# Designing a nanobody against a Flavobacterium RelE/ParE toxin

The target is a type II toxin-antitoxin system RelE/ParE family toxin from Flavobacterium.

Target sequence: MARRLIWSVESRNSRKNIFDYWNNRNKSKVYSRKQNLLFNTNLKIVVQLPELGKPTFRKDSKFIIISHFEIIYKITPDEIVVLDIWDTRQKPQDFPIK

Starting nanobody, numbered sequentially rather than by an antibody scheme: QVQLQESGGGLVQAGGSLRLSCAASGTIYIIREAGWYRQAPGKERELVASIFRSGLTEYADSVKGRFTISRDNAKNTVYLQMNSLKPEDTAVYYCAVYVALDYDIGRSTEYWGQGTQVTVSS

Folding the sequences together gives this model.
Amino acid sequence: MARRLIWSVESRNSRKNIFDYWNNRNKSKVYSRKQNLLFNTNLKIVVQLPELGKPTFRKDSKFIIISHFEIIYKITPDEIVVLDIWDTRQKPQDFPIK
Amino acid sequence: QVQLQESGGGLVQAGGSLRLSCAASGTIYIIREAGWYRQAPGKERELVASIFRSGLTEYADSVKGRFTISRDNAKNTVYLQMNSLKPEDTAVYYCAVYVALDYDIGRSTEYWGQGTQVTVSS
């Protein structure tokens, strides 16, 4: 049974902050749009094969690396829930931690 | 390359509080994920609390509402505030982290502390 892909409120906010950072730095949306296509393409694969991700301490969660971003997701019977997205090319002070 | 030092354990009466600390030293870019595990005699080690880089937390049902995990990224230190302690919380508590040593967080390595004893008397 195919699971639905859900972005949590937190992960949507993180994604927006990532795109705002790169749009401002590049003075263009081209890079962010390209990265968003990569997110969508790779997350479709995760929906089909959720156990390909790397382990976390939580047994119901995995992470993957797409480009220079880490994406953490939760696996439920009906859903793949994106919990967070982290940009490894931003310094910690430039990327909000809640 | 990374060492974890737990502290804050000890003997406490039921209903009391303890705060465990886990200080990570060495070459650390970021703690991607941290967790506190515990192991009572004759039982398997269990995850008590975990916290992702984002601050997202999760707790074992047996401690929810009583324990709080937190982190101080500037000090590379992870905390477990344990309130309303019960005799069944008696265990050795272990800190565990996934640490990125540089910007390549896909190569995070798992590190464990030596454990600290928490004993809750009736």

All structures and binding effects here are computed, not measured, and may be mistaken.

## Round 1: S50R

Under the S50R variant, interaction with the target is predicted to be strongly disfavoured. The binder's Ser50, in CDR2, hydrogen-bonds to target Arg58; with arginine in its place, no reliable complex emerges. A long, positive side chain probably crowds and repels Arg58.

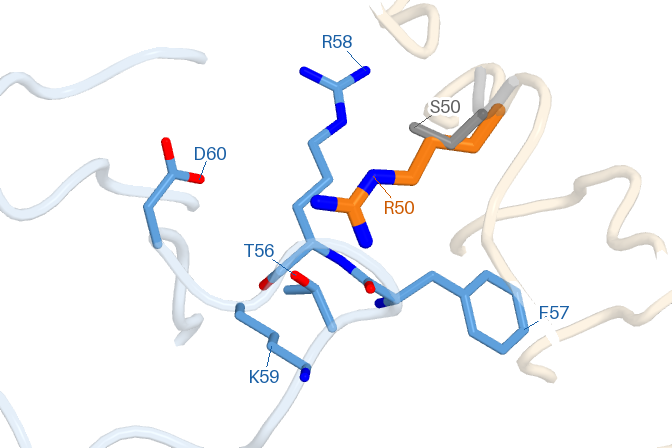
S50R laid onto the parent's pose near target Phe57, Arg58 and Asp60, with the old side chain gray, the new one orange and target residues blue. In every panel, a dashed line is a polar contact in that particular model; the text goes by what most predictions agree on, which may be fewer bonds.

## Round 2: E110R

E110R appears to have no real effect on predicted binding. At this CDR3 position, glutamate and arginine both rest against target Phe57, so the contact seems indifferent to charge. The parent sequence stays as it is.

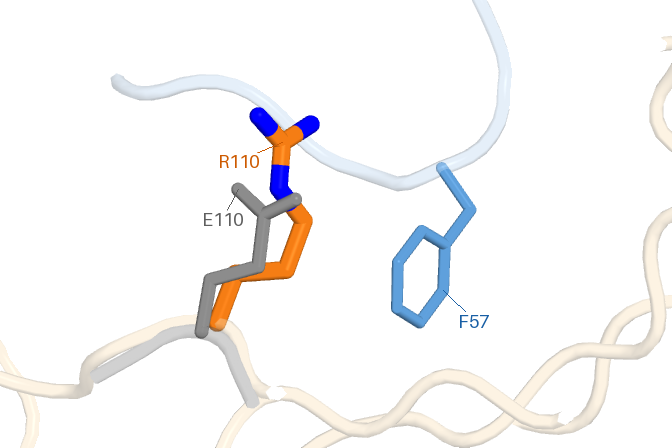
E110R beside target Phe57.

## Round 3: I51F

The sequence containing I51F is predicted to bind more loosely. Ile51 in CDR2 only grazes target Arg58, and phenylalanine makes no lasting contact. The pose shifts, and binder Arg53 loses its salt bridge to target Asp84. That bridge also disappears in round 2 without penalty, so the likelier cause is the bulky ring displacing the loop.

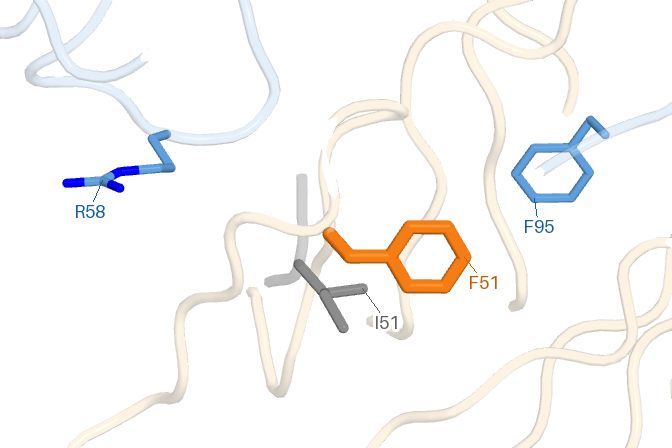
I51F with target Arg58 and Phe95.

## Round 4: G106T

With G106T, the modelled hold on the target is tighter. The backbone of Gly106 in CDR3 hydrogen-bonds to target Lys54, whereas threonine merely brushes Lys54, Phe63 and Ile65. Elsewhere, binder Arg53 switches its salt bridge from target Asp84 to Glu70, and framework Leu47 reaches target Arg58. Threonine's own contacts do not explain the gain, though it may restrain a flexible loop. G106T enters the parent sequence.

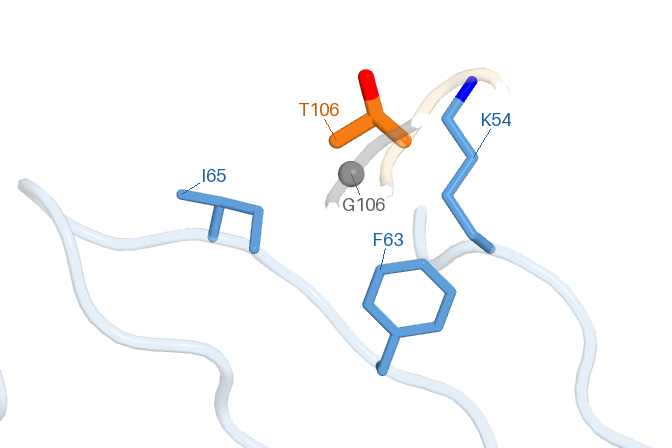
G106T with target Lys54, Phe63 and Ile65.

## Round 5: Y98F

For the Y98F variant, the interface is predicted to bind no differently. Either ring at this CDR3 position lies against target Thr56 and Phe57, suggesting that the hydroxyl adds little. Tyr98 stays.

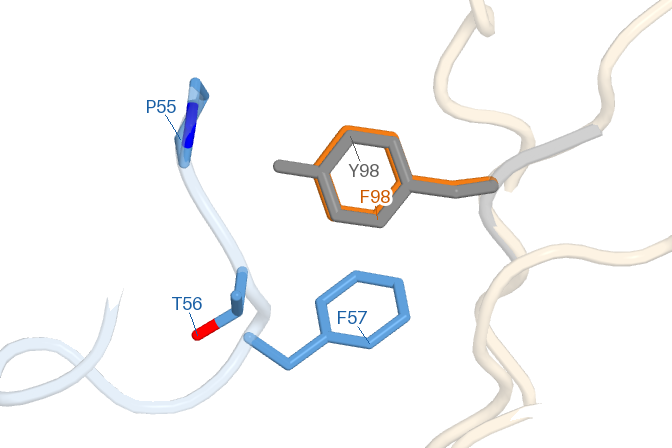
Y98F with target Pro55, Thr56 and Phe57.

## Round 6: S54N and E58D

Against the target, the variant with S54N and E58D is predicted to perform better than the parent sequence. Both changes lie in CDR2. Ser54 hydrogen-bonds to target Asp84 and touches Trp86; asparagine instead bonds to the backbone of Leu83 while resting against Asp84. Shortening binder Glu58 to aspartate keeps contact with target Arg58 but gives up their salt bridge and puts a like charge near target Asp60.

The pose shifts, with binder Arg32 gaining a salt bridge to target Glu70 and binder Tyr29 a hydrogen bond to the backbone of target Thr88. This round cannot divide the credit between the changes, and both are carried forward.

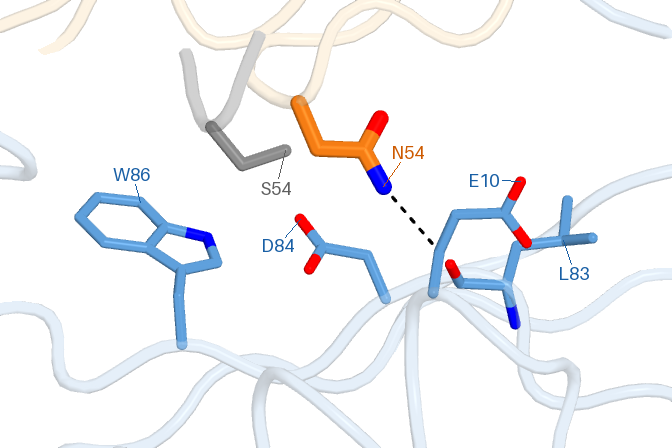
S54N with target Leu83, Asp84 and Trp86.

## Round 7: N54V and I105H

Under N54V with I105H, the modelled interaction is strongly disfavoured. Valine in CDR2 cannot make the side-chain hydrogen bond that Asn54 makes to target Leu83. In CDR3, Ile105 sits against target Ile65, Glu70, Trp86 and Thr88; histidine adds a hydrogen bond to Glu70 but leaves the hydrophobic Ile65 and Trp86. Either loss could be responsible.

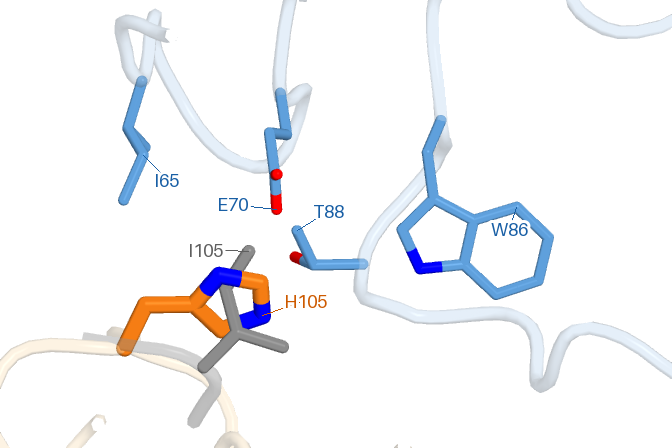
I105H with target Ile65, Glu70, Trp86 and Thr88.

## Round 8: F52E

F52E appears to impair predicted binding severely. Phe52 in CDR2 nestles against target Thr56, Arg58 and Ile72, and the glutamate variant yields no dependable binding arrangement. Although Arg58 offers an opposite charge, a carboxylate is probably a poor substitute for a ring on this partly hydrophobic surface.

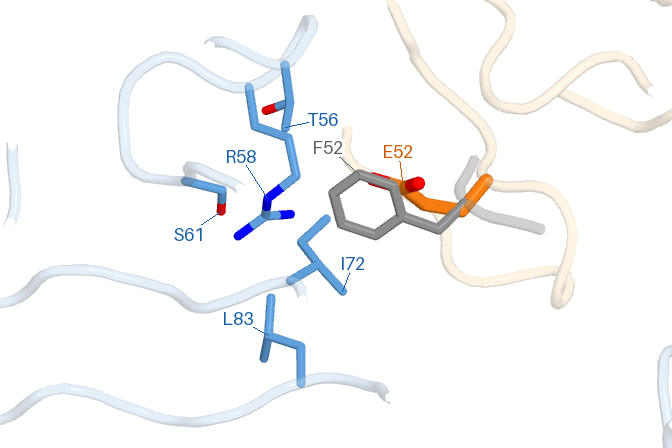
F52E with target Thr56, Arg58 and Ile72.

## Round 9: T57P

The sequence containing T57P is predicted to bind more tightly. Threonine and proline at this CDR2 position both make only glancing contact with target Arg58, while binder Leu47 regains a contact with Arg58 lost in round 6. Proline restricts the backbone and may hold the loop in a useful shape. T57P joins the parent sequence.

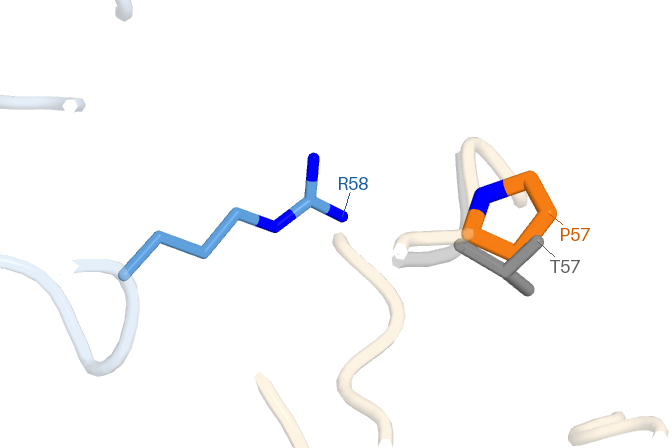
T57P beside target Arg58.

## Round 10: F52Y

With F52Y, the computed hold on the target is much looser. Tyrosine keeps the ring's contacts with target Thr56, Arg58 and Ile72 and even adds a hydrogen bond to Thr56, so the contacts do not explain the drop. Together with F52E, the result suggests that this site tolerates polar groups poorly.

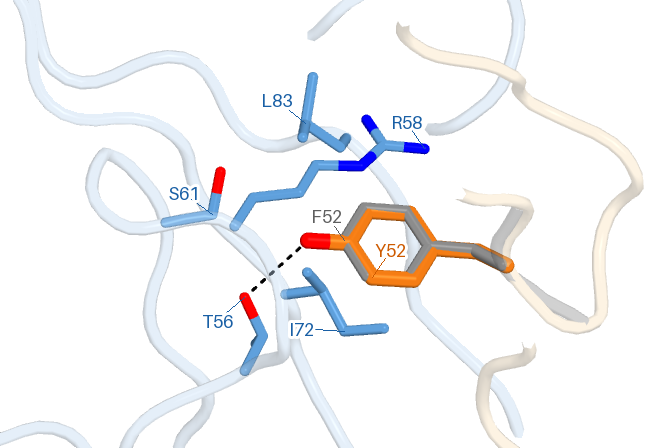
F52Y with target Thr56, Arg58 and Ile72.

## Round 11: R32N

For the R32N variant, the interface is predicted to bind far worse. Arg32 in CDR1 leans on target Phe63 and forms a salt bridge with Glu70. Asparagine retains only a hydrogen bond to Glu70, and the binder's bridge to Asp84 and bond to Leu83 also go. Arginine's length and charge both seem useful here.

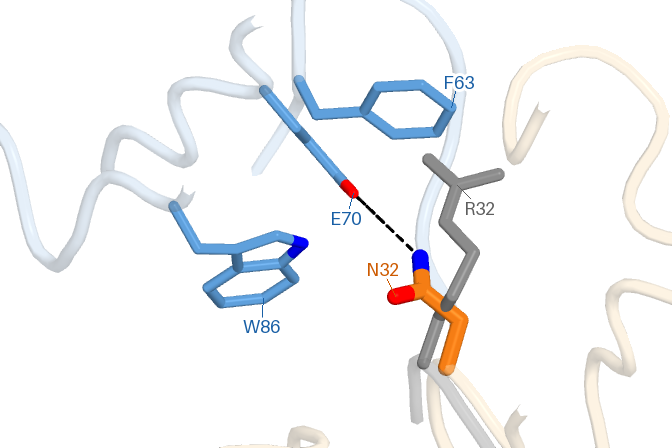
R32N with target Phe63, Glu70 and Trp86.

## Round 12: Y29N

Against the target, Y29N is expected to perform worse than the parent sequence. Tyr29 in CDR1 hydrogen-bonds to the backbone of target Thr88, while asparagine, probably too short, finds no stable partner. Binder Ile105 also loses contact with target Ile65, Glu70 and Trp86, so the tyrosine may help seat CDR3.

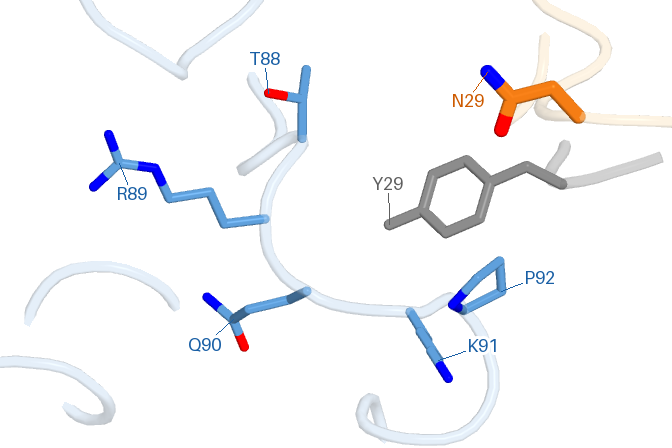
Y29N beside the target loop from Thr88 to Pro92.

## Round 13: E33H

Under the E33H variant, the predicted interaction is heavily disfavoured. Glu33 in CDR1 touches target Thr56 and Phe57 and hydrogen-bonds to the Phe57 backbone. Histidine keeps the surface contact but not the bond. Binder Ser50 and Leu56 also lose their hydrogen bonds to target Arg58, which a new salt bridge from binder Asp58 apparently cannot offset.

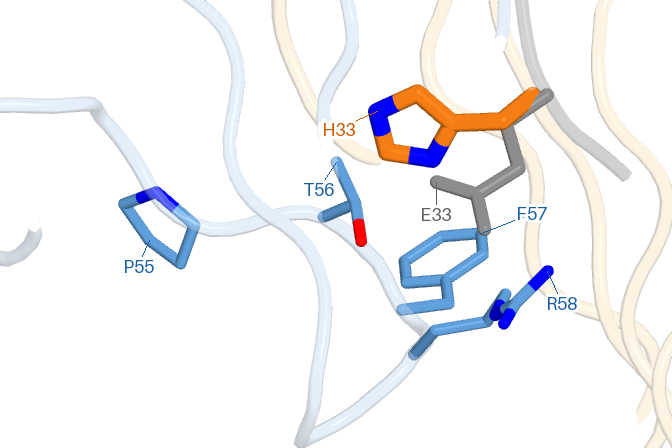
E33H with target Thr56, Phe57 and Arg58.

## Round 14: R53L

R53L appears to weaken modelled binding. Arg53 in CDR2 pairs with target Asp84 and lies against Trp86, whereas leucine touches Pro92 instead. The pose shifts, breaking the binder's links to target Glu70, Leu83 and Thr88. A surface combining an acid and an aromatic ring plausibly suits arginine better than a purely hydrophobic residue.

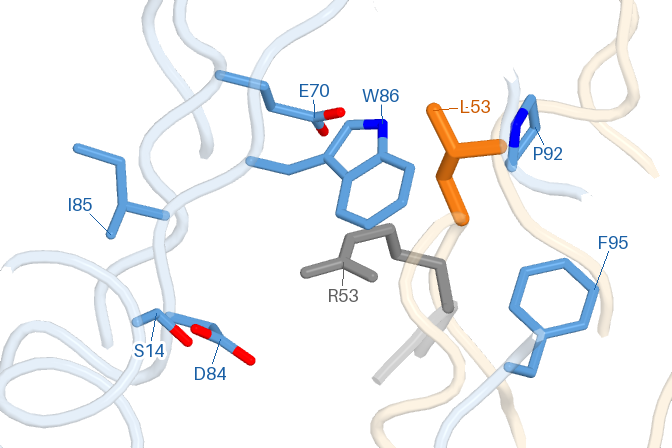
R53L with target Asp84, Trp86 and Pro92.

## Round 15: E33P

The sequence containing E33P is predicted to bind far more loosely, with no credible complex found. Proline cannot supply Glu33's hydrogen bond to the backbone of target Phe57, and it may also distort the binder's own backbone.

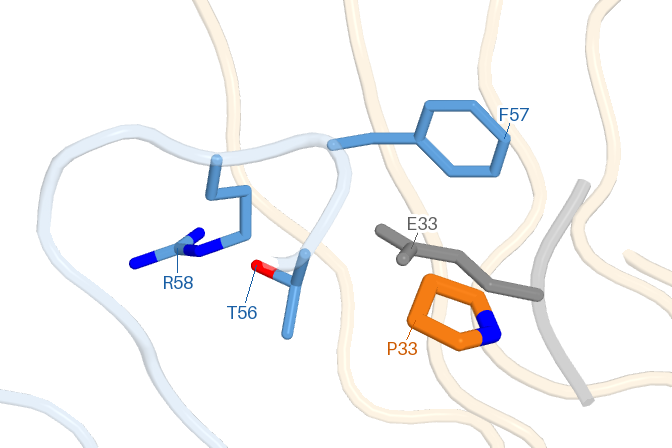
E33P with target Thr56, Phe57 and Arg58.

## Round 16: N54S

With N54S, the predicted hold on the target is looser. Restoring serine trades the bond to the backbone of target Leu83 for one to Asp84 and a contact with Trp86. The binder's arginines rearrange: Arg32 loses its bridge to target Glu70, and Arg53 moves there from Asp84. This single reversal suggests that Asn54 contributes to the gain in round 6.

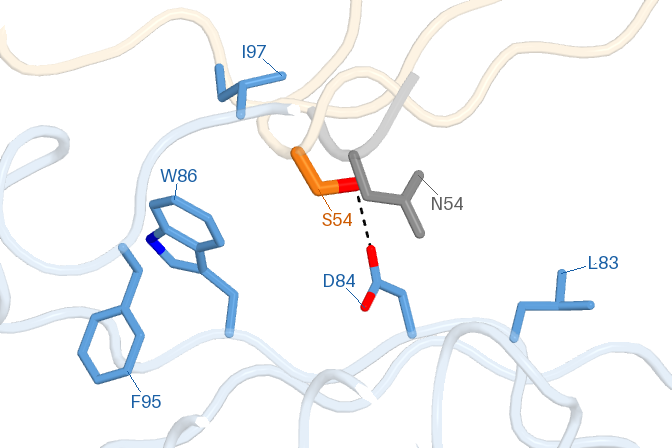
N54S with target Leu83, Asp84 and Trp86.

## Round 17: R32N and L56G

For the variant with R32N and L56G, the interface is expected to bind worse. Asn32 again keeps only a hydrogen bond to target Glu70. In CDR2, glycine preserves Leu56's backbone bond to target Arg58 but has no side chain to meet Leu83. The drop is milder than with R32N alone, which the contacts do not clearly explain.

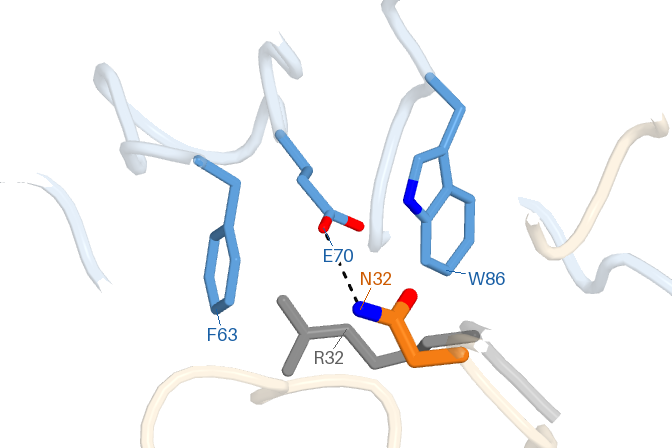
R32N with target Phe63, Glu70 and Trp86.

## Round 18: E33T

Against the target, E33T is predicted to perform far worse than the parent sequence. Threonine still touches target Phe57 but misses Thr56 and the backbone hydrogen bond, and binder Leu56 loses its bond to target Arg58. With three substitutes all faring badly, glutamate's reach to the Phe57 backbone looks like an anchor.

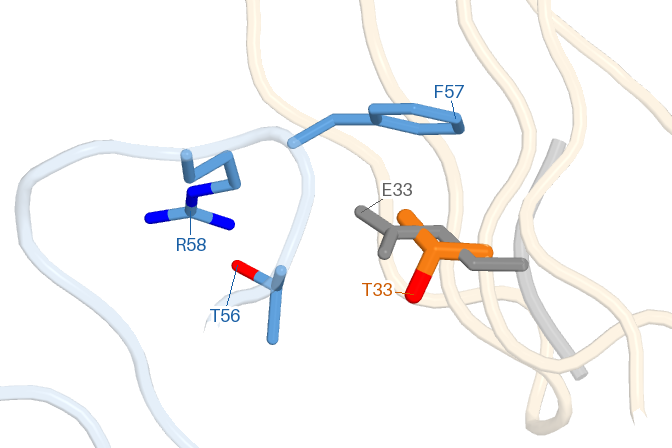
E33T with target Thr56, Phe57 and Arg58.

## Round 19: Y98F

Under the Y98F variant, the modelled interaction is essentially unaffected. The ring now lies against target Phe57 and Phe63, with or without its hydroxyl. Tyr98 is retained.

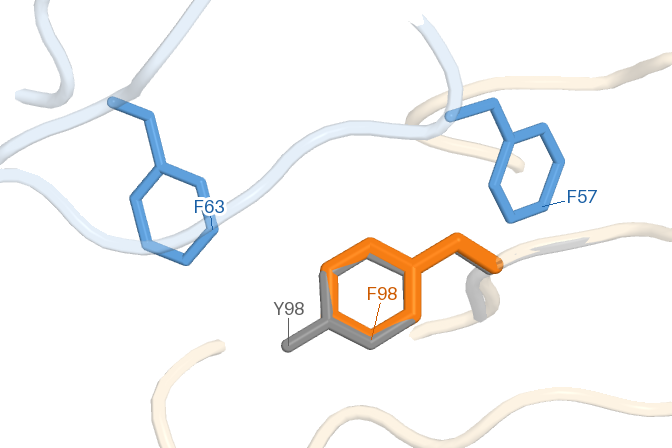
Y98F with target Phe57 and Phe63.

## What the predictions favor

The best design carries S54N, T57P, E58D and G106T. Its interface is modelled with confidence, and it is predicted to bind far better than the starting nanobody.

Final sequence: QVQLQESGGGLVQAGGSLRLSCAASGTIYIIREAGWYRQAPGKERELVASIFRNGLPDYADSVKGRFTISRDNAKNTVYLQMNSLKPEDTAVYYCAVYVALDYDITRSTEYWGQGTQVTVSS

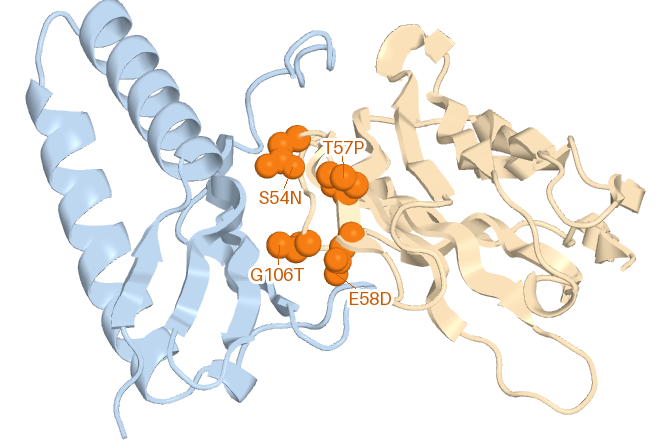
The final complex, with the target pale blue, the binder pale orange and the changed side chains as orange spheres.

Around target Thr56, Phe57 and Arg58, the predictions favor three binder residues in particular: Glu33 to reach the backbone, a small polar Ser50 to meet Arg58, and a nonpolar Phe52 ring extending to target Ile72. Tyrosine and phenylalanine serve equally at binder position 98, as do glutamate and arginine at 110.

On the neighbouring target strands, they favor binder Arg32 and Arg53, each pairing an acid (Glu70 or Asp84) with an aromatic contact (Phe63 or Trp86), and binder Asn54 bonding to the Leu83 backbone. The binder's long Tyr29 reaches target Thr88. Hydrophobic Ile105 also seems well placed, though it is never changed alone. Binder Pro57 and Thr106 help with little direct contact, perhaps by shaping their loops.

The predictions argue against a large cation at binder position 50, extra bulk at 51, polar groups at 52, and shorter replacements at 29, 32, 33, 53 or 54. An added hydrogen bond or salt bridge does not by itself predict tighter binding to this target.